The target is a bacterial glucosyl-3-phosphoglycerate phosphatase.

Target sequence: MVSLKQKEFYFIRHGQTDHNCGKIEGEHLDIPLNKKGRSQAIAIEPLVTNLPLLLVWSSPLKRAKETADILLHKLSLERVETVEFSECTVAIWEKMREGERAESIESFLQTVTMGLERVLTEKGPSLIIAHGGIYFAICKILGIPTDGIIDNCVPVRFYFDKKEYLWQIGDCT

Starting nanobody, numbered sequentially along the chain: QVQLVESGGALVQPGGSLRLSCAASGFTLDFVVVRWYRQAPGKEREWVAGMNIFIEQISYEDSVKGRFTISRDDARNTVYLQMNSLKPEDTAVYYCNVAFLGQYWGQGTQVTVSS

Here is the predicted structure of the unmutated complex.
């Protein structure tokens, strides 16, 4: 049984890659940020510096680690490489967006739940730097309705509304 | 099409019991959070109980703990709210809510606790 604490945290989808803009194709590639992706991360660095972060959790994939390097280079924050936040396959992504039920989706959601439980158990607030599939999974796990769309390097705040007794997302500005 | 239908609301005397049902159609209750809310006349809607079906986490508002129990029946794709030791202050329209790809609400079921 998993028990998720009701503590706020932040999420950033990595900066753009050439796969994201269609310049290269393929699945399961460990693609680095492209020039635009690096610029995106640089642009939001001042906002991230002002967040009350104690801990950062990063997907082990290059695009997430590079985003973290850019965002945090002036900060002395502990960073935890988190395999549970590795991106899902295209097939899982598409099925989740269609509302489909499958064991592969359940397995992916269980893995993300393990990572999220660690994030919420540690002292926070935390920042998660990961992927679109992870954003959508977190929303499903927390019962937040979403179409799964999140832009590269747009920070999102997750918080629990104790009055309505539900998780919500909001801007960091 | 996604639909939630609440049922089981009735008039009961103080100390009585009722079981509310929230039946879902158009999707399966498996990777969702189900919540019960209630709204008395002239008051804001308030959360009563919730079940995160995926991680099997159940929570209750303090005033109903020990009196209300949330449960589910997968075969009927239904979530229940068992309400015991009912008090006049439990009088309200009870709504079930599911967050899936969007927010979905039933139309509500009236519970009246009165002598």
């Amino acid at each position: 049984m998993v028990s998720l604490k009701q503590k706020e945290f932040y999420f950033i989808r990595h900066g753009q890659t050439d796969h994201n803009c269609g310049k290269i194709e393929g699945e399961h590639l460990d693609i680095p940020l492209n020039k635009k992706g690096r610029s995106q991360a640089i642009a939001i660095e001042p906002l991230v510096t002002n967040l009350p972060l104690l801990l950062v959790w990063s997907s082990p994939l290059k695009r997430a680690k590079e985003t973290a390097d850019i965002l945090l280079h002036k900060l002395s924050l502990e960073r935890v490489e988190t395999v549970e936040f590795s991106e899902c396959t295209v097939a899982i992504w598409e099925k989740m967006r269609e509302g489909e039920r499958a064991e592969s989706i359940e397995s992916f959601l269980q893995t993300v739940t393990m990572g999220l439980e660690r994030v919420l158990t540690e002292k926070g607030p935390s920042l998660i730097i990961a992927h679109g599939g992870i954003y959508f999974a977190i929303c499903k796990i927390l019962g937040i309705p979403t179409d799964g769309i999140i832009d590269n390097c747009v920070p999102v705040r997750f918080y629990f509304d104790k009055k309505e007794y539900l998780w919500q997302i909001g801007d960091c500005t | 099409q996604v639909q939630l239908v609440e049922s089981g609301g009735a008039l009961v005397q103080p100390g009585g019991s009722l079981r509310l049902s929230c039946a879902a159609s158009g999707f399966t209750l498996d990777f969702v959070v189900v919540r019960w809310y209630r709204q008395a006349p002239g008051k804001e809607r308030e959360w009563v109980a919730g079940m995160n079906i995926f991680i099997e986490q159940i929570s209750y508002e303090d005033s109903v703990k020990g009196r209300f129990t949330i449960s589910r029946d997968d075969a009927r794709n239904t979530v229940y709210l068992q309400m015991n030791s009912l008090k006049p202050e439990d009088t309200a329209v009870y709504y079930c809510n599911v967050a899936f790809l969007g927010q979905y609400w039933g139309q509500g079921t009236q519970v009246t606790v009165s002598s």

All structures and outcomes here are computed predictions, not measurements.

## Trial 1: position 55

Changing I to W at position 55 is predicted to compromise binding severely. In CDR2, I55 rests against target L4, whereas the tryptophan variant cannot be placed reliably on the target. The indole may be too bulky for this spot. The starting design remains the running best.

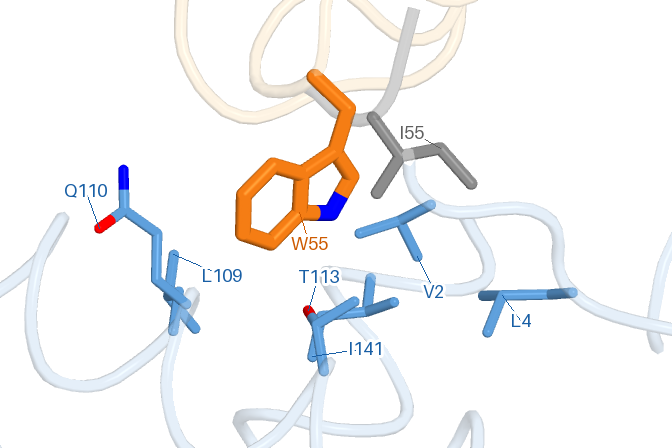
I to W at position 55 near target V2, L4 and I141, with the old side chain gray, the new one orange and target residues blue. Only one of the repeated predictions is pictured each time, with dashes for its possible hydrogen bonds; only those that persist from model to model count as bonds in the text.

## Trial 2: position 100

With F to L at position 100, computed affinity improves greatly over the running best. In CDR3, F100 only grazes target P145, while L100 makes a backbone-to-backbone hydrogen bond with target T146. Binder F31, A99 and L101 also gain packing on target I105, I144 and D147, respectively. The smaller side chain probably lets the loop settle closer. L100 is carried forward.

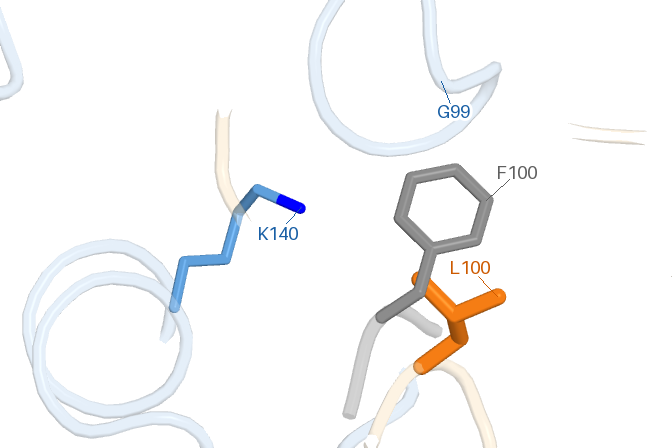
F to L at position 100, with target G99 and K140.

## Trial 3: position 55

I to Y at position 55: a much worse predicted binder. In the running best, I55 lies against target V2 and L4, but tyrosine leaves no dependable binding mode. As with tryptophan, this suggests that the aliphatic patch has little room for a ring.

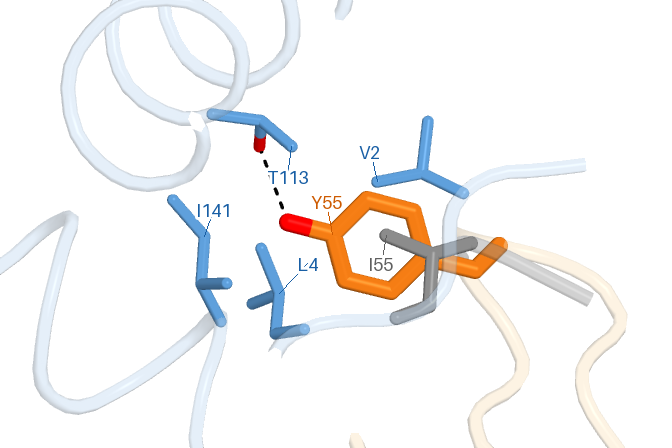
I to Y at position 55, with target V2 and L4.

## Trial 4: positions 54 and 56

In the prediction, F to L at position 54 with E to N at position 56 appears neutral. Leucine keeps the phenylalanine's contacts with target L109 and I141 but drops Q110, so a smaller hydrophobe may suffice. Binder E56 only brushes target M1, and N56 has no consistent partner. Binder S59 also loses its packing on target Y165. Neither edit is kept.

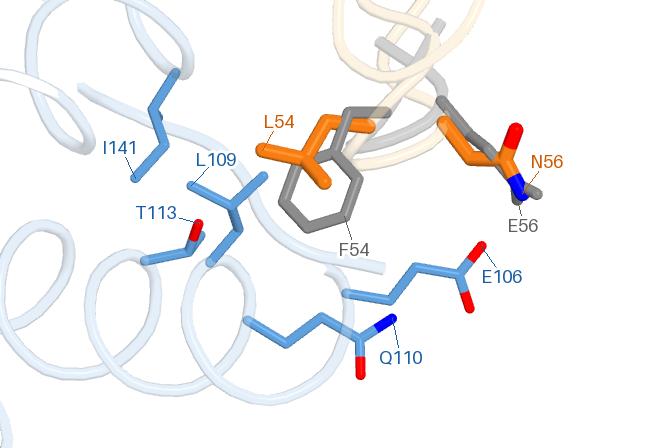
F to L at position 54 and E to N at position 56, with target L109, Q110 and I141.

## Trial 5: position 59

With S to T at position 59, modelled affinity is on par with the running best. Serine sits against target Y165, which threonine hardly reaches, suggesting that this CDR2 contact contributes little. S59 stays.

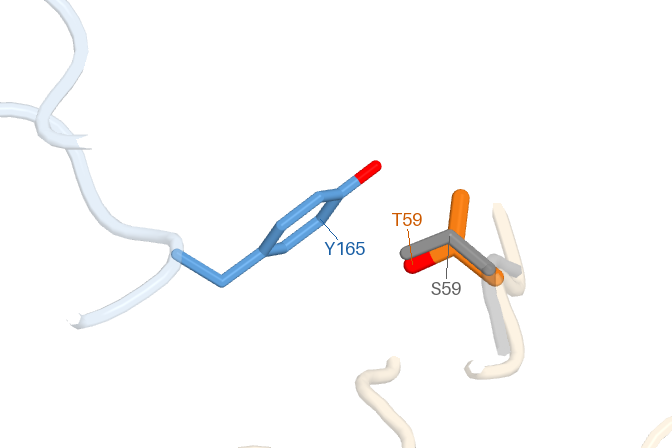
S to T at position 59, with target Y165.

## Trial 6: positions 30 and 54

D to H at position 30 with F to Y at position 54: a far weaker binder in the prediction. In CDR1, H30 trades a salt bridge with target R101 for hydrogen bonds to R101 and E106. Binder Y54 bonds to the backbone of target E106 and Q110, but of its former packing keeps only L109. The new bonds may not repay the cost of burying polar groups, though neither edit is isolated.

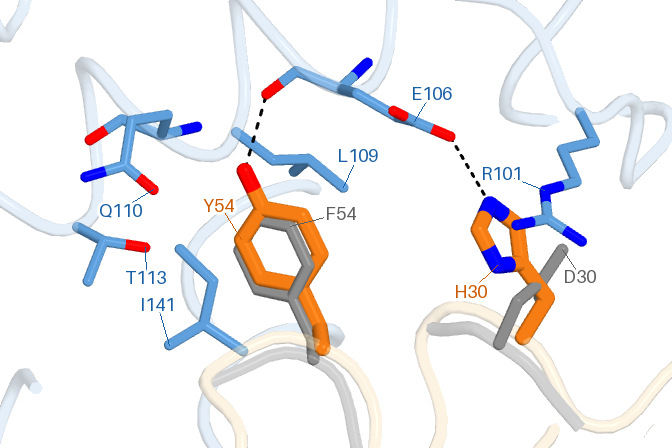
D to H at position 30 and F to Y at position 54, with target R101, E106, L109 and Q110.

## Trial 7: position 100

Changing L to Y at position 100 is expected to weaken binding sharply. The backbone bond to target T146 disappears, leaving only glancing contacts, and binder L101 comes off target D147. Both aromatics tried here lack that bond, so a ring probably keeps CDR3 from seating.

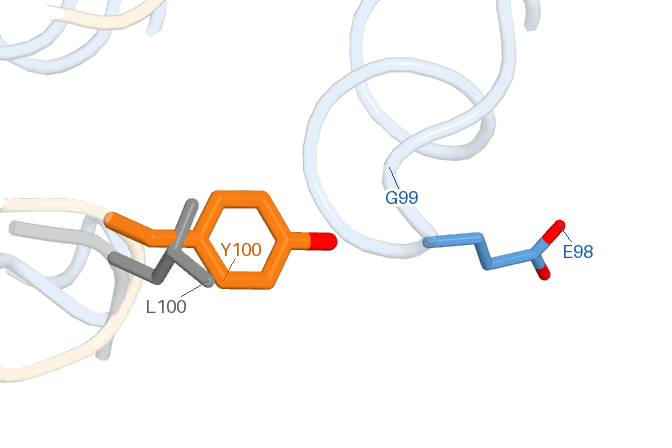
L to Y at position 100, with target E98 and G99.

## Trial 8: positions 31 and 54

With F to I at position 31 and F to S at position 54, computed affinity falls far below the running best. Binder F31 covers target I105, E106 and L109, and binder F54 covers target L109, Q110 and I141. The variant has no convincing placement, plausibly because removing both rings strips too much nonpolar contact from these helices.

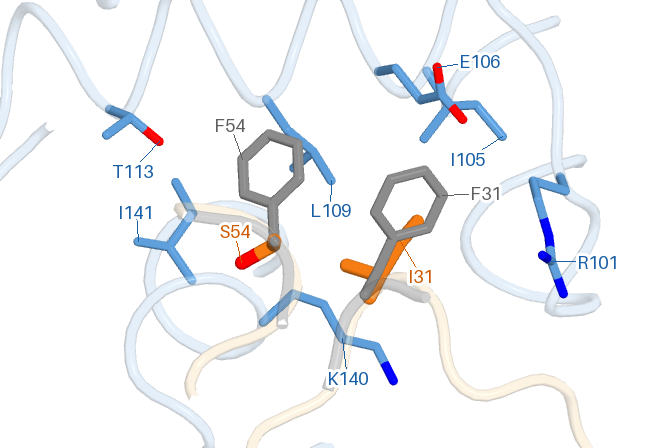
F to I at position 31 and F to S at position 54, with target I105, L109 and I141.

## Trial 9: positions 31 and 100

F to D at position 31 with L to K at position 100: a much poorer predicted binder. No reliable complex emerges. Charges replace the ring on target I105 and L109 and the leucine bonded to target T146. Either could be costly to bury.

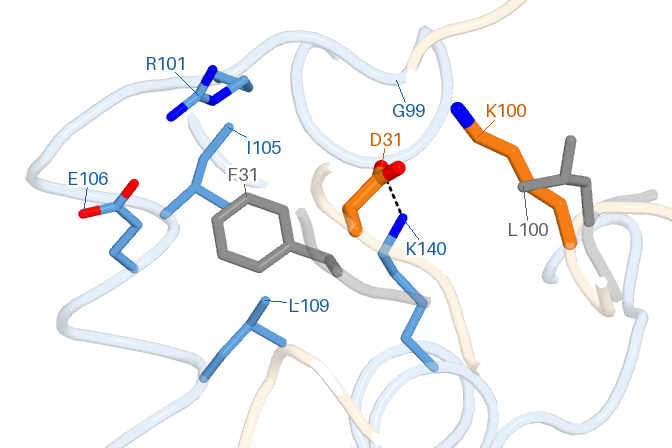
F to D at position 31 and L to K at position 100, with target I105, L109 and K140.

## Trial 10: position 33

As modelled, V to A at position 33 appears to damage binding badly. In CDR1, valine fits against target G143, which alanine scarcely meets, and the binder shifts. Binder F31 leaves target I105 and E106 for K140. Binder R35 exchanges its bond to the target G143 backbone for a salt bridge with E164, and binder N52 gains a bond to the target L142 backbone. Valine may hold the alignment by filling the space beside glycine.

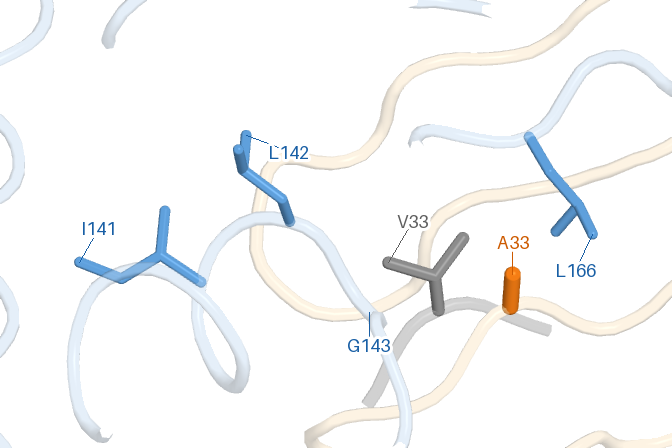
V to A at position 33, with target L142, G143 and L166.

## Trial 11: positions 35 and 55

With R to G at position 35 and I to F at position 55, predicted affinity declines steeply. The variant has no trustworthy docked position. Glycine removes a side chain that bonds to the target G143 backbone and leans on L166, while phenylalanine puts another ring where isoleucine meets target V2 and L4. Either could explain the decline.

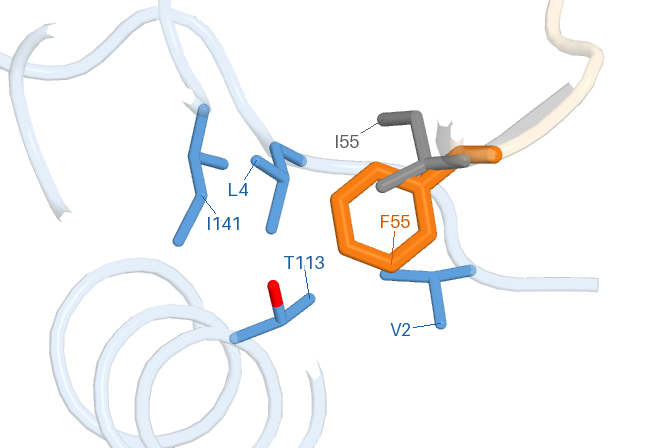
I to F at position 55, with the variant laid onto the earlier design's pose near target V2 and L4.

## Trial 12: position 31

F to L at position 31: a worse predicted binder. Leucine retains target L109 but loses I105 and E106. Hydrophobicity alone seems insufficient, and a broad ring probably spans this helix better.

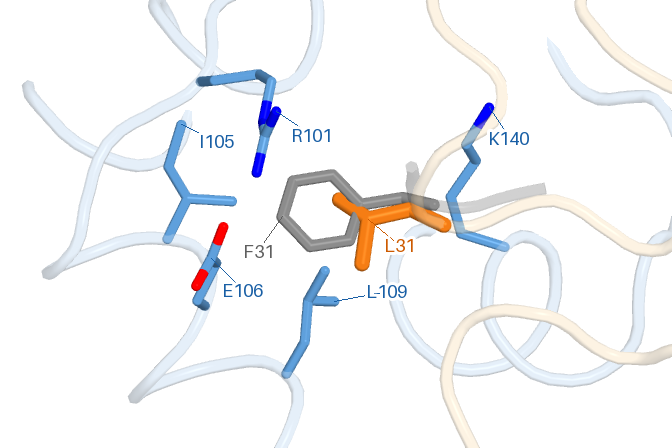
F to L at position 31, with target I105, E106 and L109.

## Trial 13: positions 28 and 31

T to D at position 28 with F to W at position 31 is predicted to compromise binding. Binder T28 skims target R101, and D28 makes no lasting contact. Tryptophan keeps target I105, E106 and L109 and adds R101, while binder S59 loses target Y165. These contacts do not readily explain the decline.

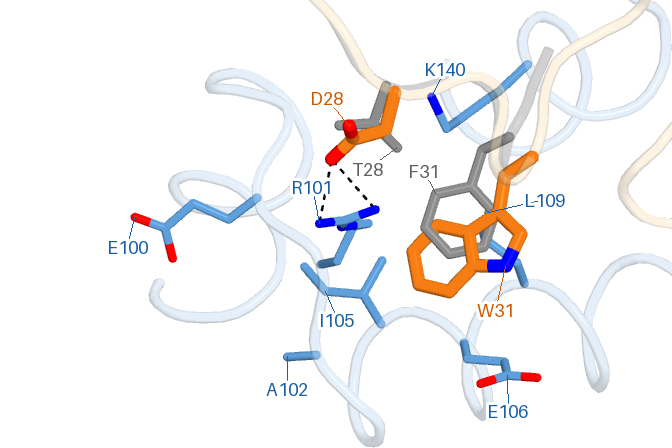
T to D at position 28 and F to W at position 31, with target R101, I105 and L109.

## Trial 14: positions 28 and 59

With T to I at position 28 and S to Y at position 59, modelled affinity drops far below the running best. Position 28 still grazes target R101, and position 59 still rests on target Y165, so the contacts leave the loss unexplained.

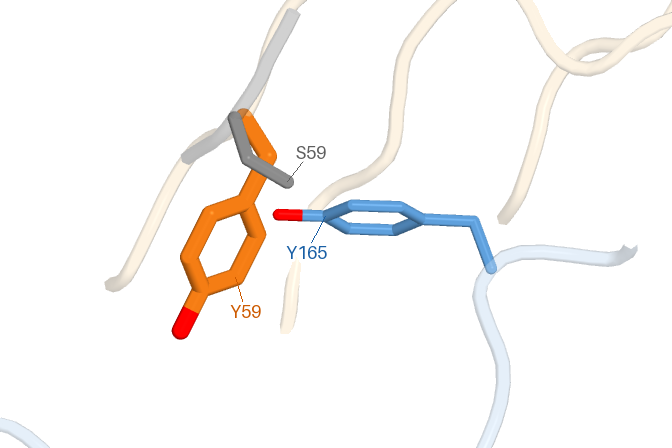
S to Y at position 59, with target Y165.

## Trial 15: position 31

F to M at position 31: a far worse binder by prediction. Like leucine, methionine holds target L109 and gives up I105 and E106. The cost of ordering its more flexible chain may account for the larger loss.

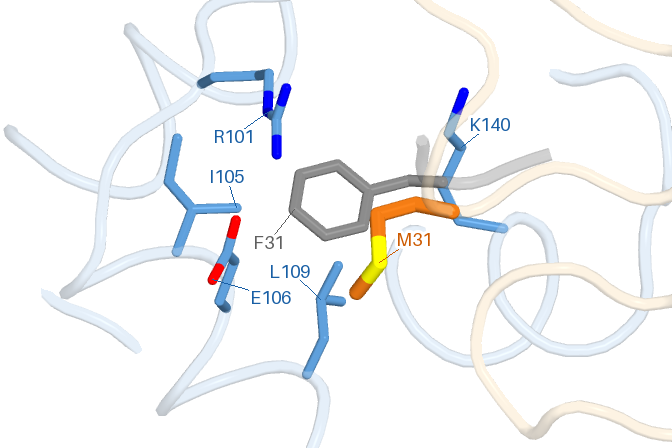
F to M at position 31, with target I105, E106 and L109.

## Trial 16: positions 30 and 101

D to V at position 30 with L to T at position 101 is predicted to boost binding. Valine stays against target R101 without the salt bridge, and threonine, like leucine, contacts target D147. Binder F54 and S59 lose their packing on target I141 and Y165, respectively. A small polar residue may suit the aspartate better, but neither edit can take sole credit. Both are carried forward.

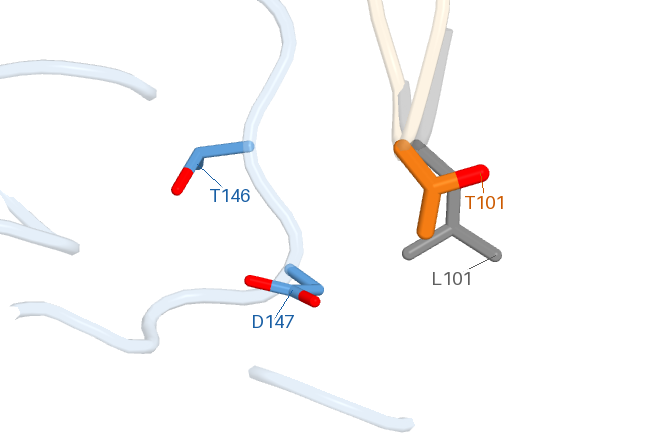
L to T at position 101, with target T146 and D147.

## Trial 17: positions 31 and 102

With F to Y at position 31 and G to R at position 102, computed affinity improves over the running best. Tyrosine preserves contact with target I105, E106 and L109, adds R101 and hydrogen-bonds to the A102 backbone. Binder F54 also gains target E106. Binder R102, like the glycine, only brushes target P145. The contacts suggest a role for tyrosine, but it is not tested alone. Both edits are kept.

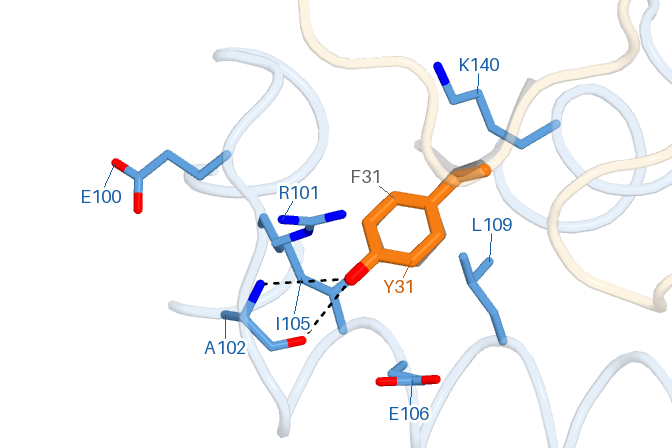
F to Y at position 31, with target R101, A102, I105, E106 and L109.

## Trial 18: positions 31 and 52

Y to H at position 31 with N to R at position 52: a much worse predicted binder. Histidine keeps target I105 and L109 but exchanges R101, A102 and E106 for E100 and K140. Arginine retains the asparagine's bond to the target I141 backbone. Among other changes, binder F54 moves from target E106 and Q110 to I141, and binder I55 loses target L4. Either edit may unsettle the fit of CDR1 and CDR2, and neither is kept.

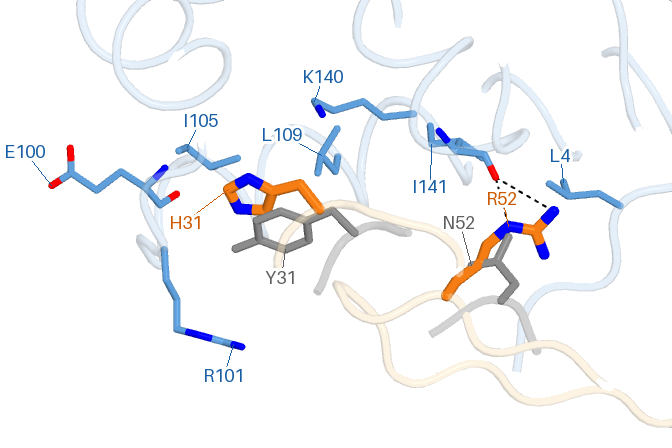
Y to H at position 31 and N to R at position 52, with target E100, I105, K140 and I141.

## The overall best

The design from trial 17 is predicted to bind far better than the start, with a confidently modelled interface. It carries V30, Y31, L100, T101 and R102.

Final sequence: QVQLVESGGALVQPGGSLRLSCAASGFTLVYVVVRWYRQAPGKEREWVAGMNIFIEQISYEDSVKGRFTISRDDARNTVYLQMNSLKPEDTAVYYCNVALTRQYWGQGTQVTVSS

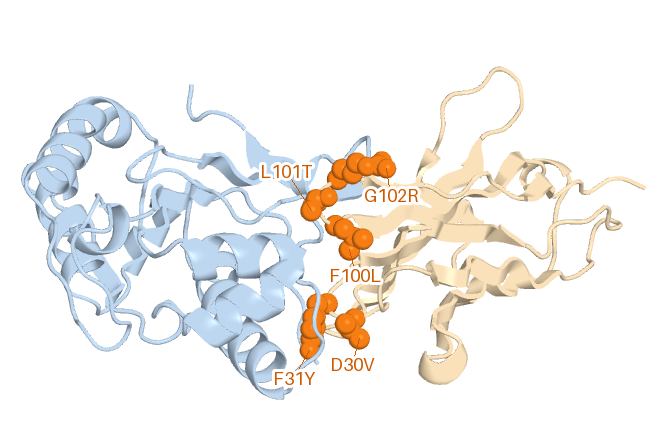
The final complex, with the target pale blue, the binder pale orange and side chains that differ from the start as orange spheres.

## What this target wants

The predictions favor tyrosine or phenylalanine at binder position 31, spanning target I105, E106 and L109. Nearby, they favor phenylalanine or leucine at 54 and isoleucine at 55 against target V2 and L4. Along the target loop from G143 to T146, they favor valine at 33 and leucine at 100, which appears to permit backbone pairing.

Binder R35 and N52 supply hydrogen bonds to the target backbone, while framework Y37, R45 and W47 engage target E164 and Y165, though none is tested alone. Binder V30 and T101 are favored as a pair, so the salt bridge to target R101 appears dispensable.

The predictions argue against aromatics at 55 or 100, leucine or methionine at 31, and alanine at 33. Charges at 31 and 100 are also disfavored, at least together.